# Tuning a nanobody against a Knr4/Smi1-like protein

The surface this nanobody covers is a patchwork of helices, strands and loops, with hydrophobic side chains scattered among polar and charged ones. It belongs to a Knr4/Smi1-like domain-containing protein from Bacillales.

Target sequence: MEIQKESIIYPIPDKNLITRVEESFEIKFPIDFTDFILKNNGAVPITGFFQYKSNRYVVDRFLCLLDNPGENDRGMYDIKVVFSQLDERIISDEDSTGAELVPFTALFAGNFVCLDYSESKTNPTICIWYNEDSGEFEPVTEKIADNVNDFLSMLEE

Starting nanobody: QWQLVESGGGLVQAGGSLRLSCTASGFTFSDNSFGWYRQTAGNEREWVAFITPEGGTIYADSVKGRFTISRDNAKNTVYLQMNSLKPEDTAVYYCATNPFTGETFGPYWGQGTPVTVSS

The predicted pose of the binder on its target:
Amino acid sequence: MEIQKESIIYPIPDKNLITRVEESFEIKFPIDFTDFILKNNGAVPITGFFQYKSNRYVVDRFLCLLDNPGENDRGMYDIKVVFSQLDERIISDEDSTGAELVPFTALFAGNFVCLDYSESKTNPTICIWYNEDSGEFEPVTEKIADNVNDFLSMLEE
Amino acid sequence: QWQLVESGGGLVQAGGSLRLSCTASGFTFSDNSFGWYRQTAGNEREWVAFITPEGGTIYADSVKGRFTISRDNAKNTVYLQMNSLKPEDTAVYYCATNPFTGETFGPYWGQGTPVTVSS
């Protein structure tokens, strides 16, 4: 998996920021995700599409982690910003205080690839969240991989 | 209000060329990615090409080497140059974008421009 290096969003997150995001979402990022975000914060992949079953998906860009997204020209791509904009459409339980789905990759045409914490707060799977089919407290998802590294291996030119 | 308007479609002989245009309004053009899709009757839309704000491009295998996506930020326009056209390229071509705004996310689609490639 290769990226357009000029598309990396700076500053790169440090350990303290990652820990604060984990606390805010009430989850633990797996090591392959933290390795990925530290190398590719908000970048656009050169290997920017994948196929799953009979469908092709085009990656718009990876999302990023920023300490102060409101002060960054690319702050709209911050994971927490996107999470709050998707709001009740990415949550299945209106009484939940943490995250079940954490978007980390924007797909072209409004869908997102997410870490899916619905079964585990520490060992998520990877899914697509479908924008047009999802409603308030009714996210529609499809599992596509067991972990981040398996998902990244699906990306091709 | 976001709008995408495609133009440049028409009838062309196999082996010929066409250039499609997509003019965008209602958002900051230079901050957004754009794509071209195409659709034949009774089928789902098929992705064709994609261009990033940074100018990076990605193509479907079926058009690689024949089609070129480009952008002119000064004119708020995305282009699809289609060369060496085949009858299989016959479709309605759609421009699309997925802006990230504080109020809504896309997608936004144009109305489409028909392309017919005769043999």
């Amino acid at each position: 998996m290769e990226i357009q290096k000029e598309s990396i969003i700076y500053p790169i997150p440090d350990k303290n920021l990652i820990t604060r995001v984990e606390e805010s979402f009430e989850i633990k990022f797996p090591i392959d995700f933290t390795d990925f975000i530290l190398k590719n914060n908000g970048a656009v992949p050169i290997t920017g599409f994948f196929q799953y079953k009979s469908n092709r998906y085009v990656v718009d860009r990876f999302l990023c982690l920023l300490d102060n997204p409101g002060e960054n020209d690319r702050g709209m791509y911050d994971i927490k910003v996107v999470f709050s904009q998707l709001d009740e459409r990415i949550i299945s339980d209106e009484d939940s205080t943490g995250a079940e789905l954490v978007p980390f990759t924007a797909l072209f045409a409004g869908n997102f690839v997410c870490l899916d914490y619905s079964e585990s707060k520490t060992n998520p799977t990877i899914c697509i969240w479908y924008n047009e089919d999802s409603g308030e407290f009714e996210p529609v998802t499809e599992k596509i991989a067991d972990n981040v590294n398996d998902f990244l291996s699906m990306l091709e030119e | 209000q976001w709008q995408l308007v495609e133009s440049g479609g028409g009838l062309v002989q196999a082996g010929g060329s066409l250039r499609l245009s997509c003019t965008a309004s209602g958002f900051t053009f230079s901050d957004n990615s754009f794509g071209w899709y195409r659709q034949t009757a009774g089928n789902e839309r098929e992705w064709v090409a994609f261009i990033t704000p940074e100018g990076g491009t990605i193509y479907a295998d079926s058009v690689k080497g024949r089609f070129t996506i480009s952008r002119d930020n000064a004119k708020n326009t995305v282009y699809l140059q289609m060369n060496s056209l085949k009858p299989e390229d016959t479709a309605v071509y759609y421009c699309a974008t997925n802006p990230f705004t504080g109020e809504t996310f896309g997608p936004y689609w144009g109305q489409g421009t028909p392309v017919t490639v005769s043999s």

Each variant is built on the current lead, the best design so far, and compared with it. All structures and effects here are computed, not measured, and the effects come from comparing scores of predicted interfaces. Numbering runs sequentially along each chain, with no antibody scheme.

## D31R and F105P

In the nanobody's CDR1, D31 makes a backbone hydrogen bond to target Y77, while F105 in CDR3 rests on the target's helical V82, Q85 and L86. What do arginine and proline do in their places?

Result: The modelled interface deteriorates. The nanobody cannot be placed reliably, so there are no contacts to interpret, and either substitution could be responsible.

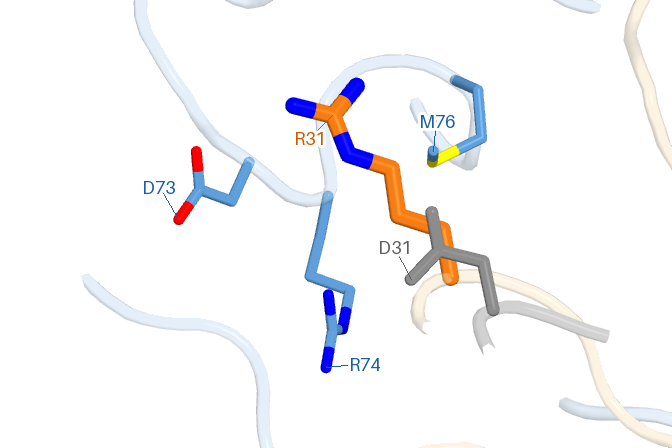
D31R near target D73, R74 and M76, with the old side chain gray, the new one orange and target residues blue. Here and below, any dashes link polar atoms that lie close in one sampled model; only those that persist from model to model count as bonds in the text.

## N98H

N98 in CDR3 lies against F108, an aromatic residue in a target loop. How does histidine compare?

Result: This variant is inferior by the score. Its placement is uncertain, so crowding by the larger ring is only a guess.

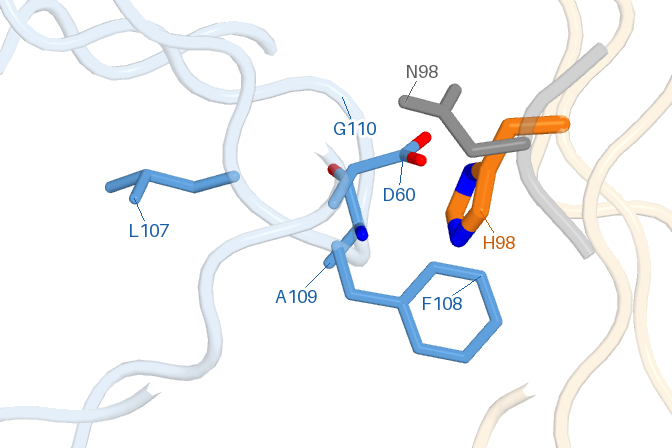
N98H beside target D60, F108 and A109.

## G102L

G102 in CDR3 forms a backbone hydrogen bond to target Q85. What happens when it acquires a leucine side chain?

Result: The substitution is predicted to boost binding, and this variant becomes the current lead. L102 keeps the bond and reaches target G75. Nanobody T101 gains a backbone bond to Q85, and P107 and W109 meet target G110 and A109, although D31, T52 and E54 lose contacts. Leucine may help seat CDR3 by covering a loop where glycine leaves the target backbone accessible.

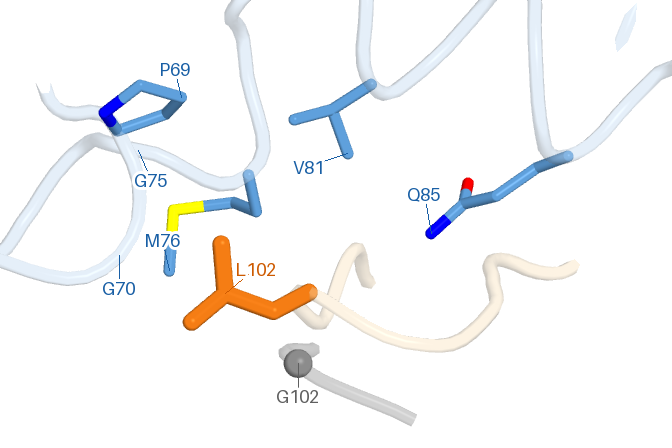
G102L near target G70, G75 and Q85, with the old binder laid onto the new pose.

## F50M

F50 in CDR2 sits against target V58 and F108. What does a flexible methionine do here?

Result: F50M is predicted to be harmful. Methionine keeps F108 but trades V58 for the charged D60. Nanobody D31 regains its bond to target Y77, while L102 loses both its contacts. A rigid ring probably bridges the two hydrophobic residues better.

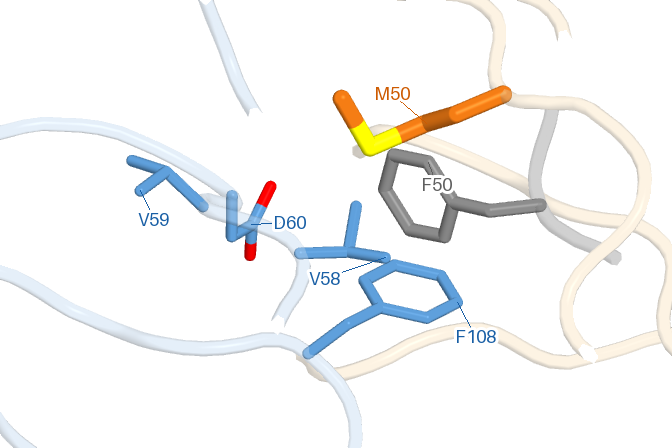
F50M among target V58, D60 and F108.

## L102V

The nanobody's L102 touches target G75 and makes a backbone bond to Q85. How does the shorter valine fare?

Result: The modelled interface deteriorates sharply. No dependable pose emerges to show why. Valine has less reach and branches closer to the backbone, which may disfavor this loop's shape.

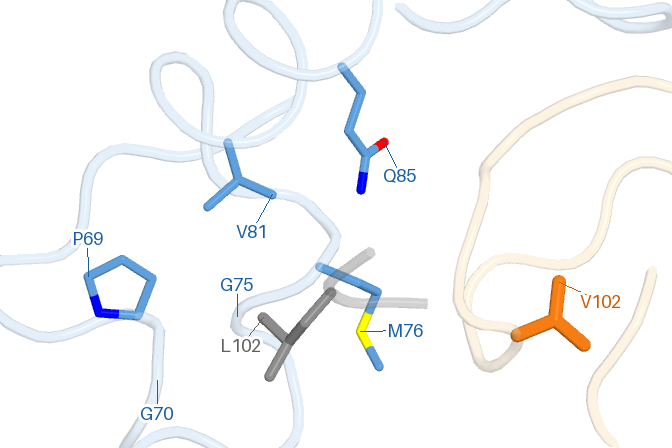
L102V near target G70, G75 and Q85, with the variant laid onto the earlier design's pose.

## E54Y

In the current lead, E54 of CDR2 only grazes target Q4. What follows when tyrosine replaces it?

Result: The variant is far superior by the score and takes over as the current lead. Y54 lies across target Q4, E6, S7 and V44, while nanobody T52 and N98 pick up target V44 and F108, respectively. The broad ring likely covers a patch that glutamate leaves mostly unused.

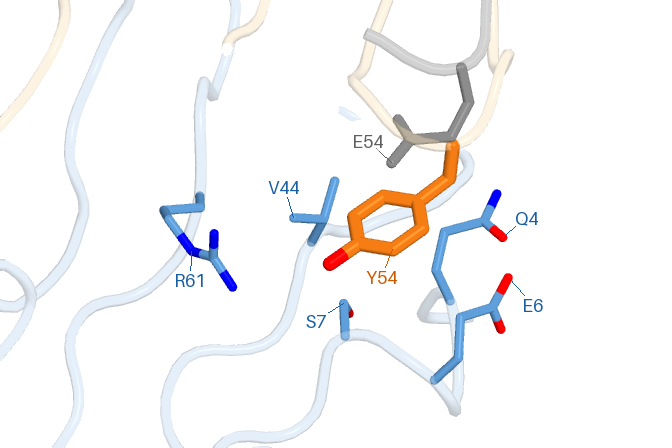
E54Y beside target Q4, E6, S7 and V44.

## T52N and F105T

T52 in CDR2 contacts target V44, and F105 in CDR3 leans on target Q85, L86, G110 and F112. What comes of asparagine and threonine at these sites?

Result: The modelled interface improves, and both substitutions join the current lead. N52 only skims target V44 and P45, as T105 does Q85, L86 and F112. These lighter contacts do not explain the gain, and neither substitution can be credited alone.

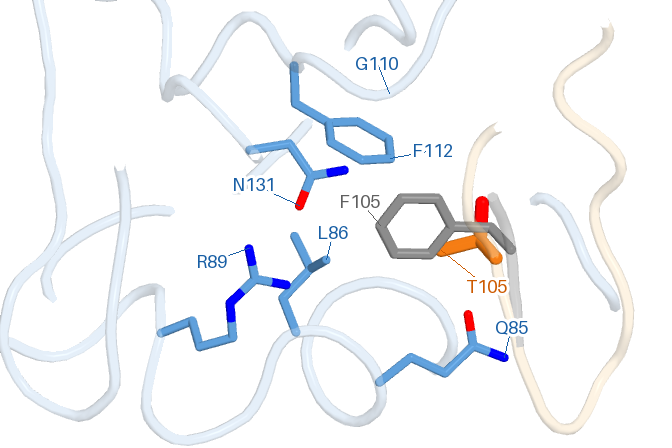
F105T near target Q85, L86, G110 and F112.

## L102P

Nanobody L102 now spans target G70 and G75 while keeping its backbone bond to Q85. What does proline change?

Result: L102P is predicted to diminish binding. Only a faint contact with Q85 remains, and nanobody N98 and W109 lose their packing against target F108 and A109. Proline's constrained backbone and short reach probably suit this loop poorly.

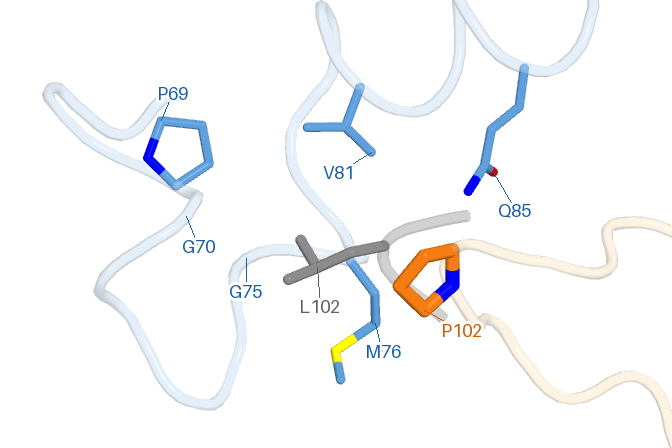
L102P beside target G70, G75 and Q85.

## S33G and P107E

S33 in CDR1 hydrogen-bonds to target D60 and touches F108, while P107 in CDR3 meets target A109. How do glycine and glutamate compare?

Result: Together they are inferior by the score. G33 loses the hydrogen bond, while E107 still meets A109. Nanobody N52 gains target V44, but N98 and W109 lose contacts. The missing serine hydroxyl is a plausible cause, though the pair does not isolate it.

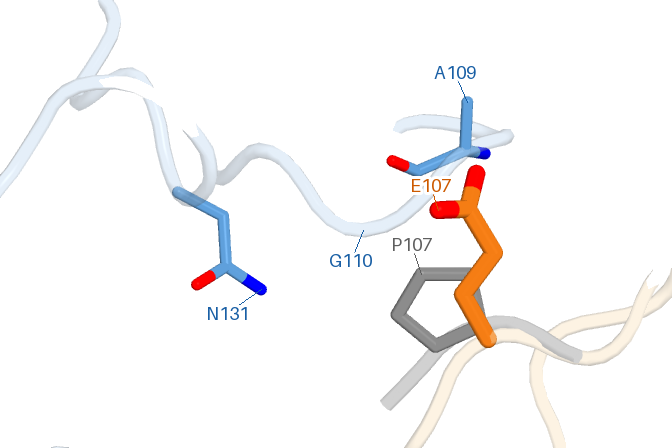
P107E near target A109, G110 and N131.

## D31G

D31 in CDR1 now just brushes target R74 and Y77. What if its side chain is removed?

Result: The substitution is predicted to be harmless, with no clear gain, so the current lead stays. G31 still brushes Y77; nanobody T105 gains target Q85 and W109 loses A109. The aspartate seems to contribute little.

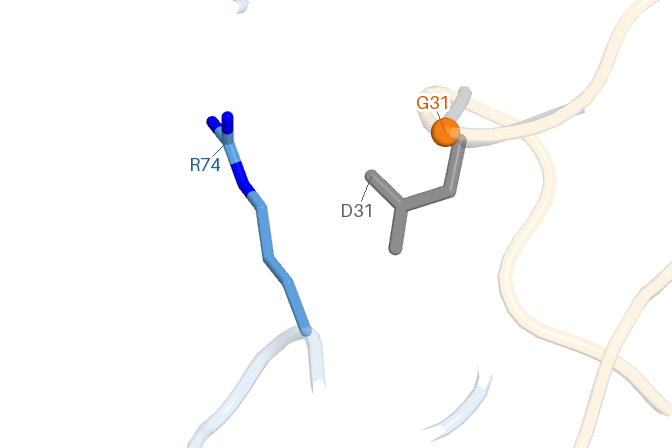
D31G beside target R74.

## F34L

F34 in CDR1 has only marginal contact with target F108. Does leucine make a difference?

Result: The modelled interface is essentially unchanged, and the current lead keeps F34. Leucine is just as peripheral to F108, suggesting that this side chain has little direct role at the interface.

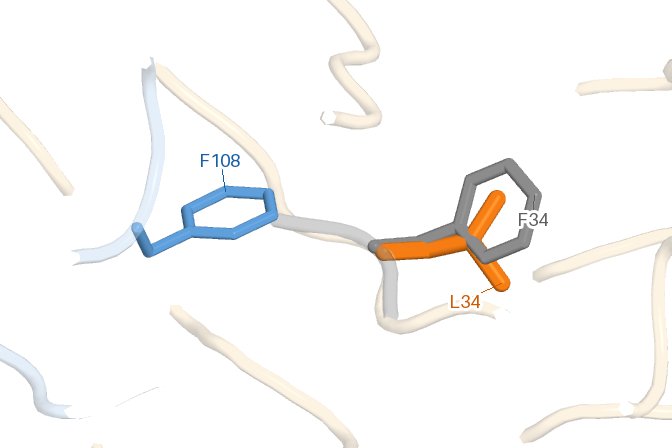
F34L near target F108.

## T97L

T97 in CDR3 also sits at the fringe of target F108. What does leucine do here?

Result: T97L is predicted to be harmful. Contact with F108 remains slight, while nanobody W47 loses target R56 and L102 loses G70. The effect may be indirect, with the bulkier residue shifting how the nanobody sits.

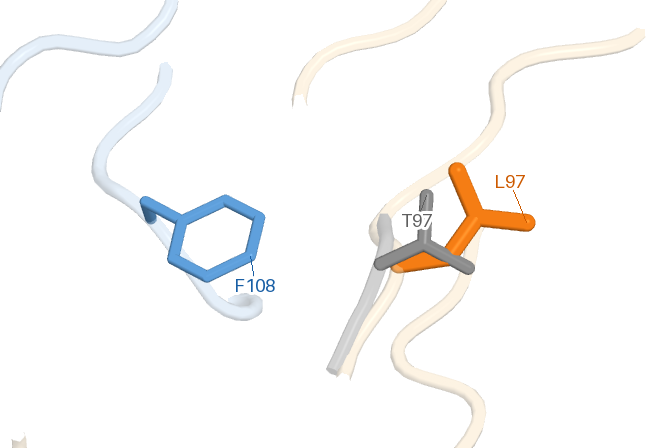
T97L near target F108.

## F100S

F100 in CDR3 contacts target M76, Y77, V82, A106 and F112. How does a small, polar serine fare?

Result: Predicted binding diminishes greatly. Serine scarcely reaches M76, nanobody W47 and Y59 lose target R56, and L102 loses G70. The phenyl ring apparently fills a hydrophobic pocket and steadies the wider interface.

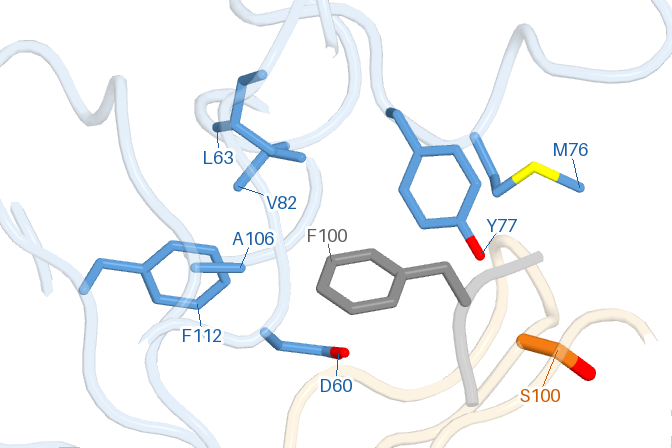
F100S among target M76, Y77, V82, A106 and F112.

## F100V and T105H

Nanobody F100 occupies that pocket, while T105 lightly touches target Q85, L86 and F112. What about valine at the first site and histidine at the second?

Result: This variant is far inferior by the score. V100 retains only target Y77, H105 meets L86, and the same R56 and G70 contacts disappear. The resemblance to F100S suggests an underfilled pocket, although histidine's share is unknown.

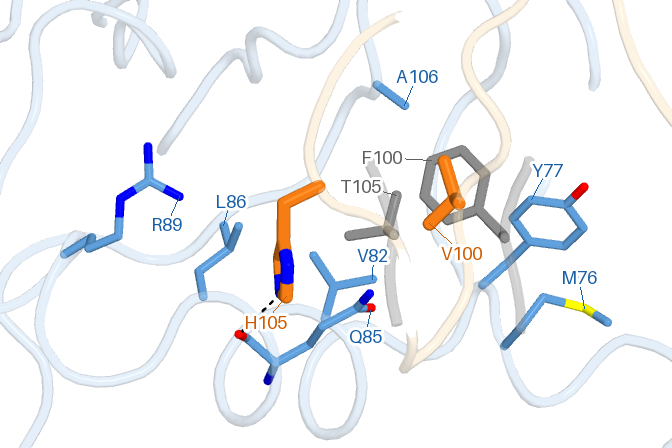
F100V and T105H with target M76, Y77, V82, Q85 and L86.

## Y54F

Y54 in CDR2 covers target Q4, E6, S7 and V44. What happens without its hydroxyl?

Result: The two designs are about level by the score, and tyrosine stays in the current lead. Phenylalanine covers the same residues, though nanobody W109 loses target A109. The ring appears to do the work.

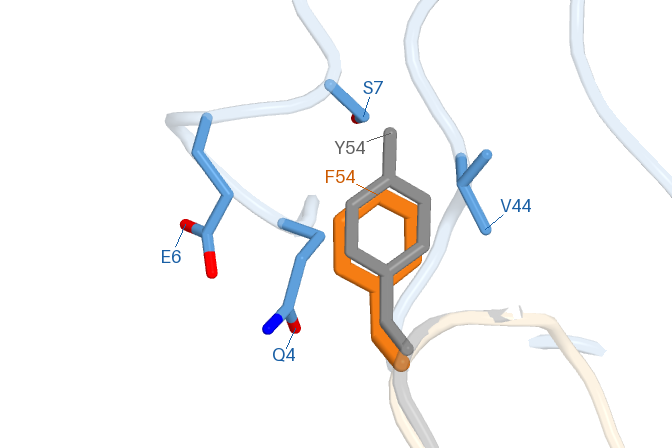
Y54F against target Q4, E6, S7 and V44.

## T101W

T101 in CDR3 makes a backbone hydrogen bond to target Q85. What does a tryptophan bring?

Result: T101W is predicted to be very harmful. W101 contacts target M76 and lacks the Q85 bond. Nanobody F100 loses M76, Y59 its bond to R56, and L102 its contact with G70. The large indole may compete with F100 and distort the loop.

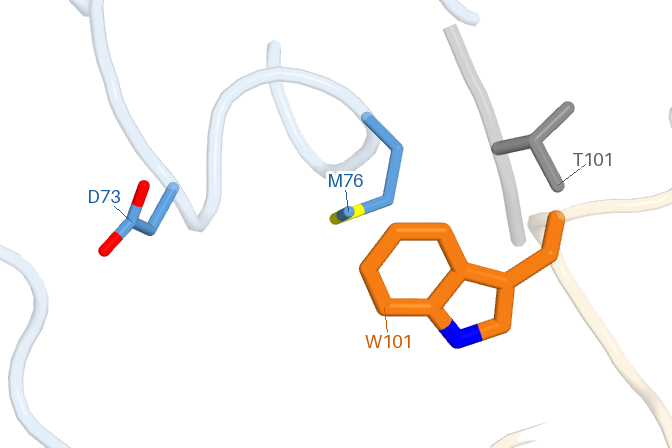
T101W beside target D73 and M76.

## Y54T

Nanobody Y54 rests on target Q4, E6, S7 and V44. How does threonine, a smaller hydroxyl-bearing residue, compare?

Result: The modelled interface deteriorates. T54 merely grazes Q4. Framework Y37 gains a hydrogen bond to the backbone of target A109, but nanobody L102 and W109 lose contacts. Threonine is probably too short to cover the patch.

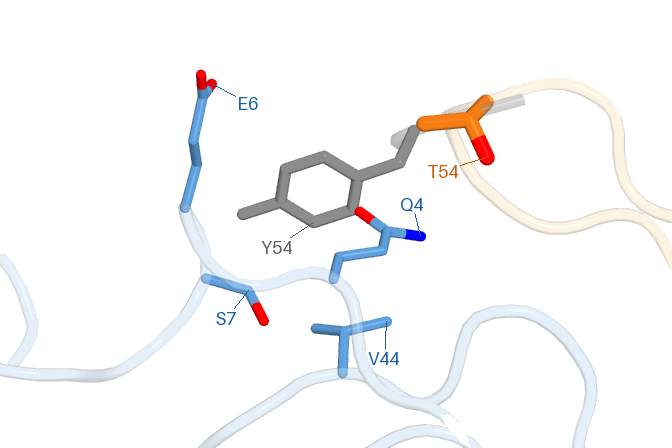
Y54T near target Q4, E6, S7 and V44.

## Y54K

The target patch under nanobody Y54 includes the acidic E6. What happens with a positively charged lysine?

Result: Y54K is predicted to diminish binding. K54 touches target Q4 and forms a salt bridge with E6, but gives up S7 and V44. In the framework, Y37 bonds to target A109 and R45 pairs with target E132, while W109 loses A109. The new charge pairs seemingly cannot replace the ring's coverage.

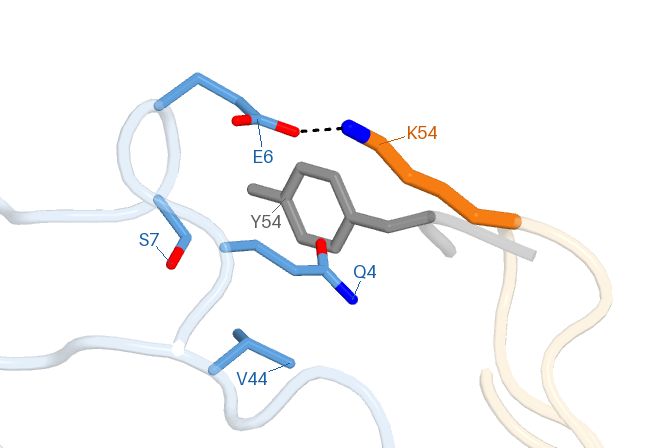
Y54K near target Q4, E6, S7 and V44.

## The design with T52N, E54Y, G102L and F105T

The best design overall carries these four substitutions. It is far superior to the start by the score, and its interface is predicted with confidence.

Final sequence: QWQLVESGGGLVQAGGSLRLSCTASGFTFSDNSFGWYRQTAGNEREWVAFINPYGGTIYADSVKGRFTISRDNAKNTVYLQMNSLKPEDTAVYYCATNPFTLETTGPYWGQGTPVTVSS

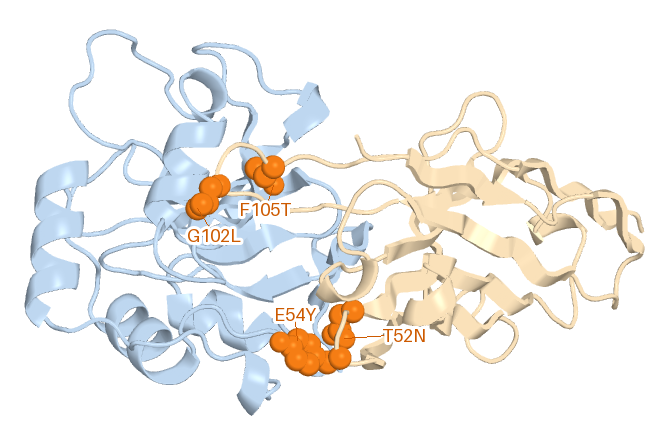
The final complex, with the target pale blue, the nanobody pale orange and side chains that differ from the start as orange spheres.

## What this target wants from a binder

The predictions favor two aromatic anchors on the nanobody: phenylalanine at 100 for the pocket formed by target M76, Y77, V82, A106 and F112, and tyrosine or phenylalanine at 54 for the patch of Q4, E6, S7 and V44. Next to F100, they favor threonine at 101 and leucine at 102. Both make backbone bonds to target Q85, and the leucine also covers G70 and G75.

In the final model, nanobody S33, Y37, F50, A96 and N98 surround target F108, with phenylalanine preferred over methionine at 50. Polar links run from nanobody S33 to target D60, and from Y59 and D61 to target R56. Nanobody positions 31 and 34 tolerate glycine and leucine, respectively, while N52 and T105 are supported only as a pair.

The predictions disfavor shrinking either anchor, trading the ring at 54 for a charge, placing valine or proline at 102, and introducing the bulkier residues tried at 97, 98 and 101.